Mutations in a nanobody modelled against a DUF5615 family PIN-like protein

The target was a DUF5615 family PIN-like protein from Bacteroidota, possibly a single domain of it: MKILFDQNISFRLVNRVKDIFPLAHQVREVGIENFSDREIWLYAQKENYIIVTFDSDFYDFSVIWGQPPKIILIKSFNQTSDNIEGLLRKHLKTIHAFSEDEELACLEIIDRASKK

The starting binder was a 120-residue nanobody: QVQLQESGGGLVQAGGSLRLSCAASGSVFRFYNMGWYRQAPGKEREQVAGITSDGVIVYADSVKGRFTISRDNDTVYLQMNSLKPEDTAVYYCAAAHEDNARFGRDMEYWGQGTQVTVSS

A model of the two together, with the target as the first chain:
């Protein structure tokens, strides 16, 4: 699967997760950092990316226009690269199942301080 | 033996809201993935929302932004806002152990369903 990280997600994180997402890029790596959120959404649709973001605006676009692209929204107060990497690795199997589902459009990773 | 019981369905006008609840009994639900599904007359059952045992939430296109899934130990909820006539369906709660299924129609346990009818 191809992952497009929004520009608020650091290059350090993108490089560190290449072992699990070898086709991952950040918006600045593909030269679209100055695109509007709508333009980024359309780029991801055309290029078959799943968008990973902290920004609920992509969530809102998924509501209006549907998939593709699928949206992964990360909800965390701790947005350090180490923490976000941990969340992605923890939920890797679920992210893969989501990417293969034909009906689900949005996935939310909710970082709670306590275990379930 | 796992049992699921839905409640909160009914008749509501378009633009209105309903909150569905699903009470689960008979197991330790901390380790279960849970979800809400619906089936309209003449259509296949579809998943509208899911919540995994480890806290990941998913939504279908058709309900995103209007529906919110949540859980509290052994109860899962579906808050349905801005309801439309096309949301009219029987809504089902479903569960599966985290090792067996995450999403889709392979869920292990199903409630009997609750009718939601949205009038124009």

The site on the target comprised a helical face from K90 to F98, a loop carrying E103 and L104, and a strand from A105 to I110, with Y59, V63 and G66 nearby. The binder's CDR2 paired with the strand and reached H91, while its CDR3 rested on the helix. Both chains are numbered sequentially, without an antibody numbering scheme, and every mutation was in the binder. All structures and effects described here were computed rather than measured, and may not reflect real binding. Each step was compared with the parent, the best design up to that point.

Introduced together in the first step, D54N and Y59T gave a predicted affinity that was severely compromised. In the parent, binder D54 had touched and hydrogen-bonded to target H91, and the backbone of binder Y59 had paired with target A105 and C106. The variant could not be placed reliably on the target, and the two CDR2 mutations could not be separated by this step.

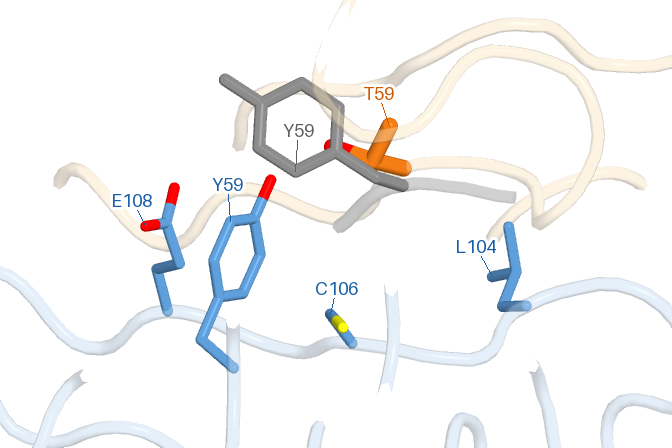
Binder Y59T beside target Y59, L104, C106 and E108, with the old side chain in gray, the new one in orange and target residues in blue. In every panel, a dashed line is a polar contact in that particular model; the discussion ignores those that don't recur across predictions.

Following G55S and Y59F, the modelled complex was about equally stable, and the parent was retained. Serine, like glycine, only grazed target E108, I110 and R112. Phenylalanine kept the backbone hydrogen bonds to target A105 and C106, so the strand pairing did not require the tyrosine hydroxyl.

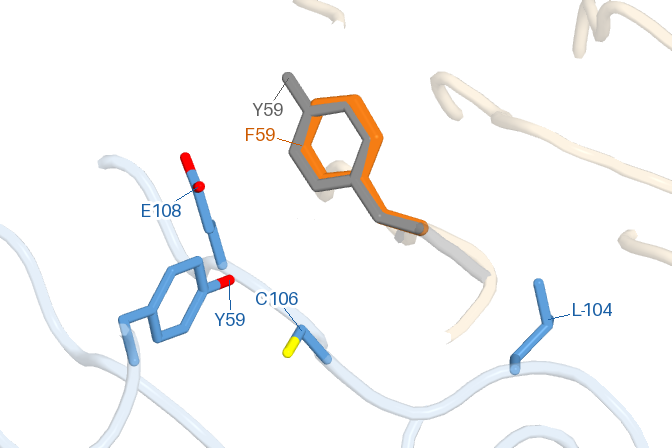
Binder Y59F with target Y59, L104, C106 and E108.

As a result of Y59N and R102K, predicted affinity decreased sharply. Binder R102, in CDR3, had lain against target K93 and T94 and hydrogen-bonded to T94. Lysine keeps the charge but lacks the broad guanidinium group, while asparagine removes the ring at position 59. No dependable binding mode emerged, and either mutation could have been responsible.

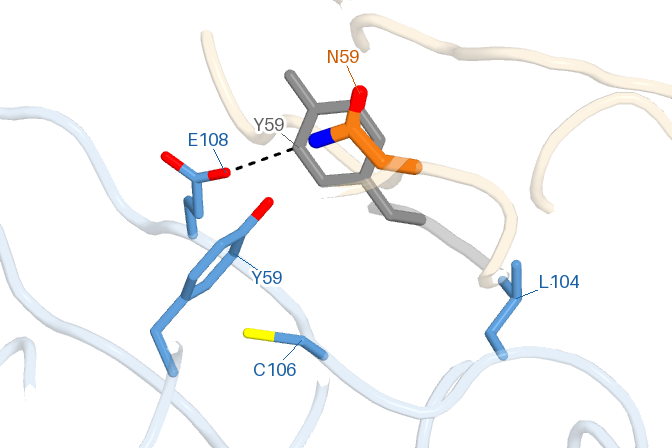
Binder Y59N with target Y59, L104, C106 and E108.

Introduced alone, D54N gave a much weaker predicted affinity, again without a well-defined complex. Asparagine is close to aspartate in size but neutral, which suggested that target H91, next to the basic K90, preferred a carboxylate partner. This mutation was sufficient to account for the first step, leaving the effect of Y59T unknown.

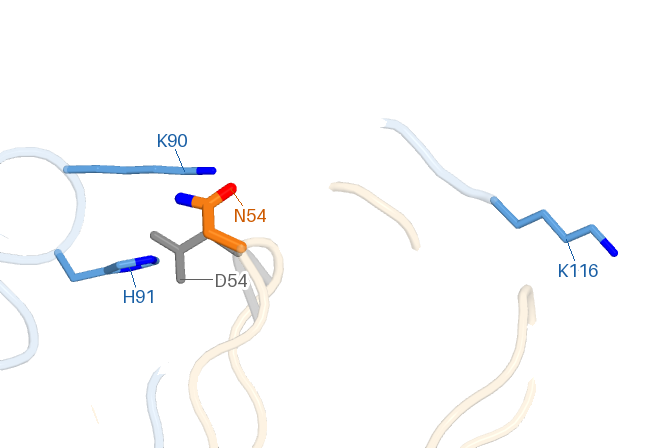
Binder D54N with target K90, H91 and K116.

Following F103Y, the complex was predicted to be far less stable. Binder F103, in CDR3, had occupied a largely nonpolar patch formed by target T94, A97, F98 and L104. The variant's position was uncertain, but a hydroxyl in such a patch would plausibly have given up water without finding a good partner.

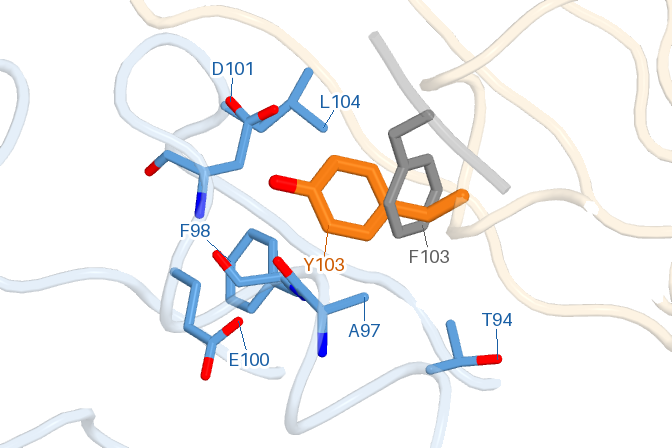
Binder F103Y, laid onto the earlier design's pose, with target T94, A97, F98, E100, D101 and L104.

As a result of R102E, computed affinity decreased. The glutamate still touched target K93, but lost the arginine's packing and hydrogen bond with T94. Binder D54 also left target H91, and binder V56 left T94. New contacts formed along the strand, a backbone hydrogen bond from binder G55 to target I110 and packing of binder K64 on A105. Placing an opposite charge beside K93 apparently did not repay the looser hold on the helix.

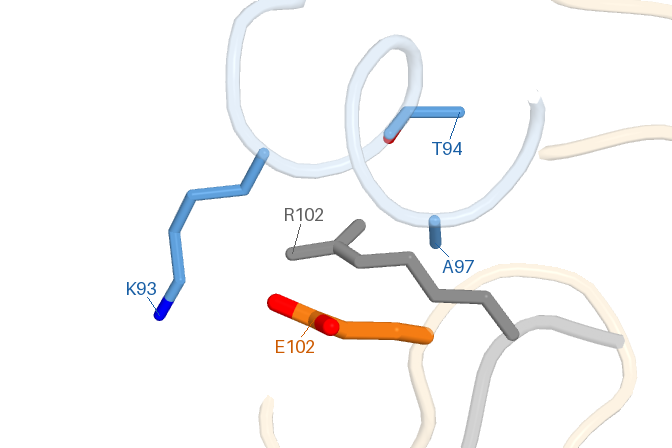
Binder R102E with target K93, T94 and A97.

Introduced into the binder, Y59V greatly compromised the predicted affinity and left no credible arrangement of the chains. Valine suits strands and could in principle make the same backbone bonds to target A105 and C106. The side chain therefore seemed to matter too, perhaps by supporting the conformation of CDR2.

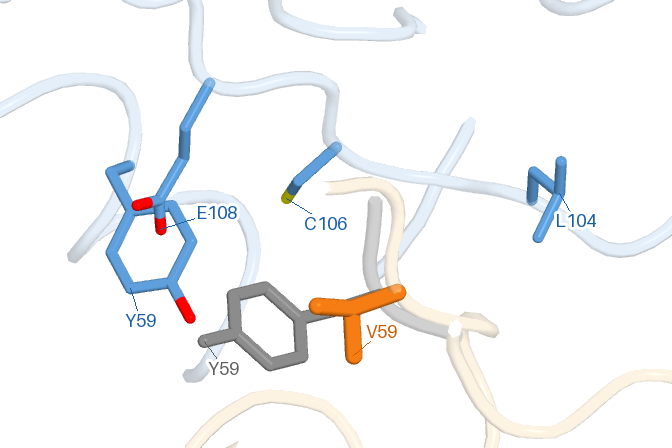
Binder Y59V with target Y59, L104, C106 and E108.

Following D54E and V58A, the modelled complex was more stable, and this variant became the parent. Binder E54 kept the negative charge and the contact with target H91, though not the hydrogen bond. Binder A58 still touched target L104 but no longer reached L107. Meanwhile binder F103 gained contact with L107, binder R102 reached target A97, and framework Q47 hydrogen-bonded to the backbone of target E103. The smaller alanine may have let CDR3 settle closer, but neither mutation was tested alone.

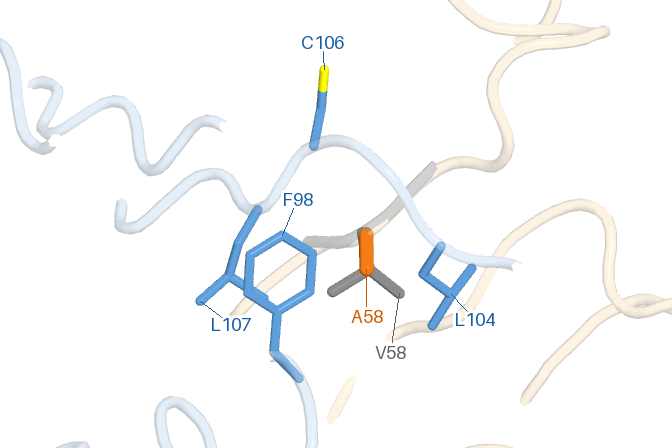
Binder V58A with target F98, L104, C106 and L107.

As a result of V56Y in this new parent, predicted affinity fell steeply. Binder V56 had fitted between helix and strand, against target H91, T94, L107 and I109. No reliable complex was obtained with tyrosine, whose ring was probably too large for that space.

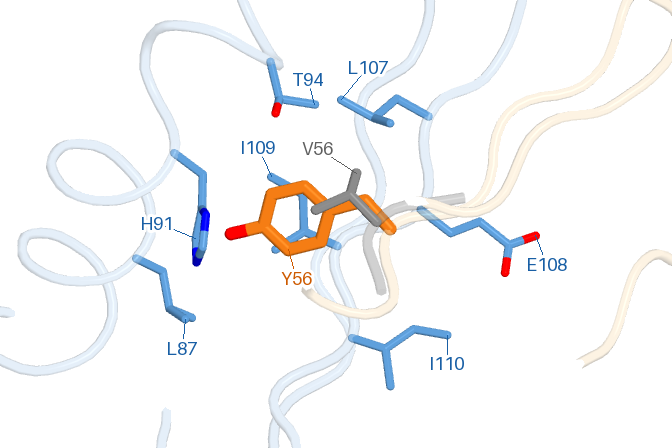
Binder V56Y with target L87, H91, T94, L107, E108, I109 and I110.

Introduced into CDR3, G104K gave an expected affinity that was heavily compromised. The glycine had only brushed target D101, whereas the lysine formed a salt bridge with target E102. However, binder R105 lost its salt bridge to target E103, and binder R102 lost contact with A97. The loop may have relied on the conformational freedom of glycine, so that a new ion pair came at the expense of its neighbours.

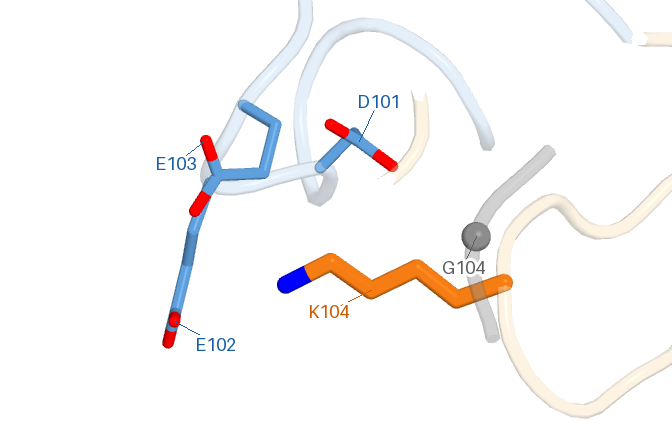
Binder G104K with target D101, E102 and E103.

Following F103N, the predicted complex was much less stable and had no well-determined geometry. The parent's phenylalanine had contacted target T94, A97, F98, L104 and L107. A small polar amide would be expected to cover this hydrophobic surface poorly.

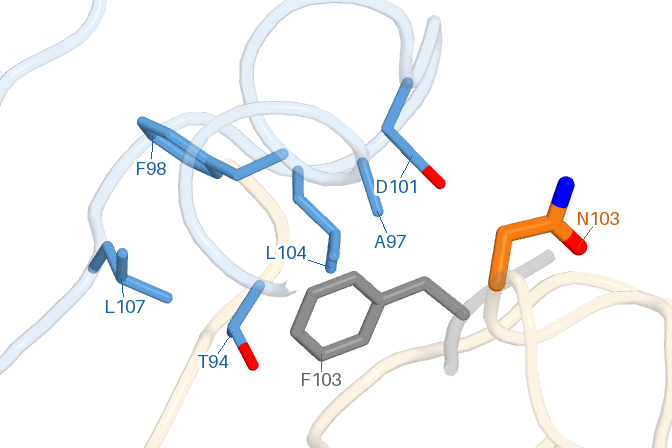
Binder F103N with target T94, A97, F98, D101, L104 and L107.

As a result of F103Y, now made in the parent carrying E54 and A58, predicted affinity decreased greatly. As before, the binder could not be positioned with any certainty. The CDR2 mutations had evidently not made the patch around target F98 more tolerant of a hydroxyl.

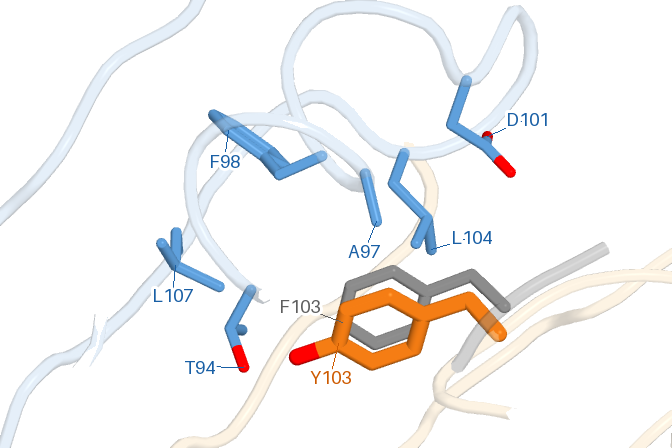
Binder F103Y with target T94, A97, F98, D101, L104 and L107.

Introduced on its own, Y59F gave a lower predicted affinity. The backbone bonds to target A105 and C106 persisted, so the contacts did not explain the loss. The earlier neutral result had involved both G55S and a different parent, and either could have masked a contribution from the hydroxyl.

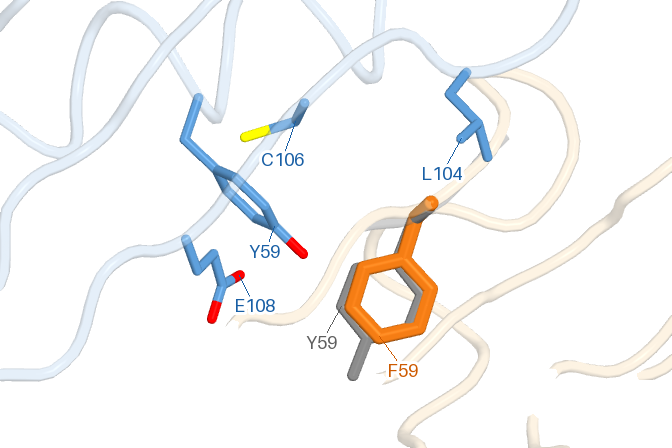
Binder Y59F with target Y59, L104, C106 and E108.

Following F103Y and G104D, the complex was computed to be far less stable, with no trustworthy placement of the binder. Aspartate replaced the flexible glycine near target D101, where like charges might repel. Since F103Y alone had been similarly damaging, the step showed only that G104D did not rescue it.

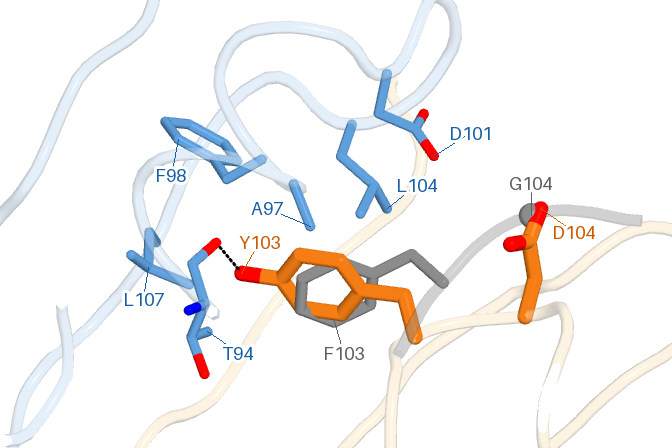
Binder F103Y and G104D with target T94, A97, F98, D101, L104 and L107.

As a result of F103Y and R105P, predicted affinity dropped markedly. Here the tyrosine did lie against the same target residues as phenylalanine, T94, A97, F98, L104 and L107. Proline, however, made no lasting contact, and the salt bridge from binder R105 to target E103 was gone. Occupying the patch was thus not sufficient, although the cost could not be divided between the mutations.

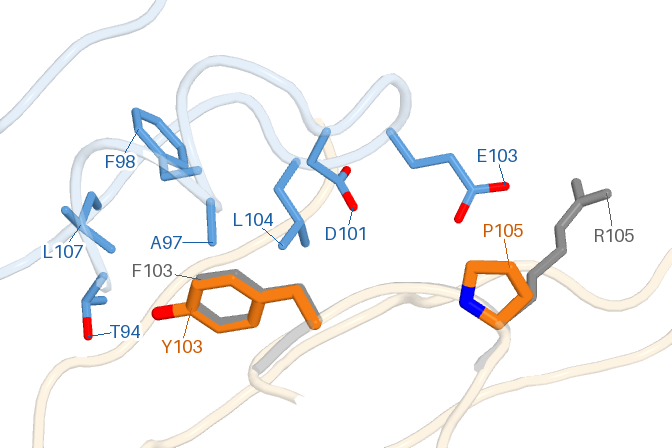
Binder F103Y and R105P with target T94, A97, F98, D101, E103, L104 and L107.

Introduced into CDR2, I57L improved the predicted affinity, and the variant became the parent. Leucine preserved the backbone hydrogen bond to target E108 and packed against I110, a contact that isoleucine had made in the starting design but not in the preceding parent. Branching one carbon farther from the backbone probably suited the reach to this hydrophobic neighbour.

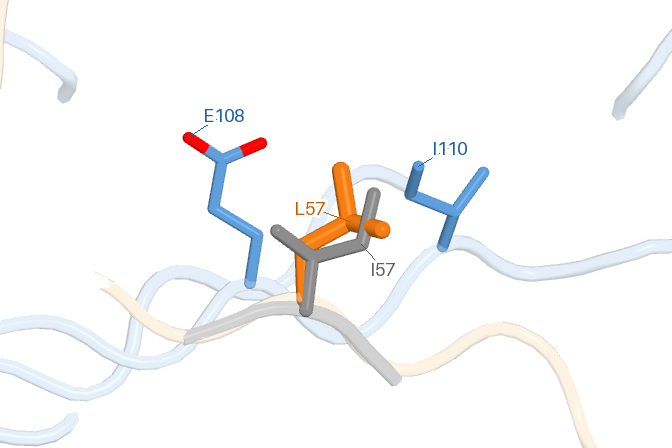
Binder I57L with target E108 and I110.

Following Y59D, the modelled complex was less stable, and the parent was kept. The aspartate retained the backbone pairing with target A105 and C106 and added a hydrogen bond to the target's own Y59. It also brought a negative charge close to target E108, and binder D61 lost contact with A105. Repulsion and the missing ring may together have outweighed the new bond.

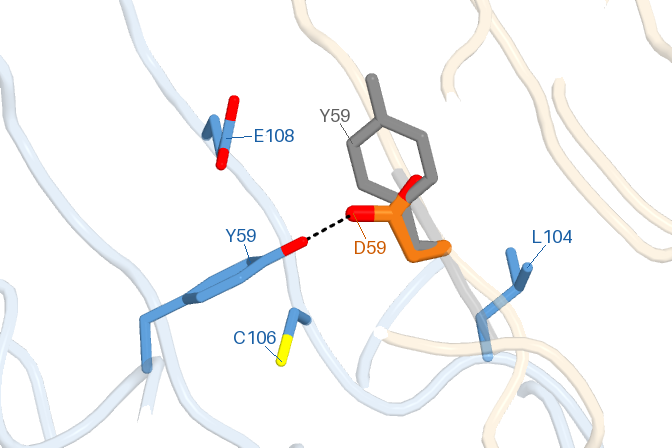
Binder Y59D with target Y59, L104, C106 and E108.

The best design carried D54E, I57L and V58A, and was predicted to bind far better than the starting nanobody: QVQLQESGGGLVQAGGSLRLSCAASGSVFRFYNMGWYRQAPGKEREQVAGITSEGVLAYADSVKGRFTISRDNDTVYLQMNSLKPEDTAVYYCAAAHEDNARFGRDMEYWGQGTQVTVSS

Its interface was modelled with confidence. Binder E54 now hydrogen-bonded to target H91, and the framework contributed a salt bridge from K64 to target E108 and a hydrogen bond from D61 to the backbone of target Q67.

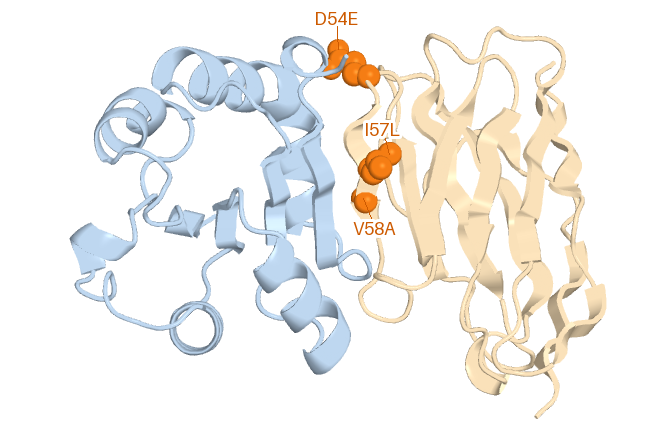
The whole final complex, with the target in pale blue, the binder in pale orange and side chains that differ from the start as orange spheres.

Overall, the predictions favored a binder that paired its CDR2 backbone with target A105, C106 and E108, using tyrosine at position 59 and leucine at 57 to reach I110. Along the helix they favored an acidic residue at binder position 54 beside H91, a compact valine at 56, and phenylalanine at 103 on the nonpolar patch around F98 and L104. Alanine at 58 was favored in combination with E54. In CDR3, the preferred design kept arginine at 102 against the helix despite the like charge of target K93, glycine at 104, and arginine at 105 opposite target E103. The predictions argued against neutralizing position 54, placing a bulky ring at 56, replacing the tyrosine at 59, adding polarity at 103, and introducing charges that disturbed existing contacts.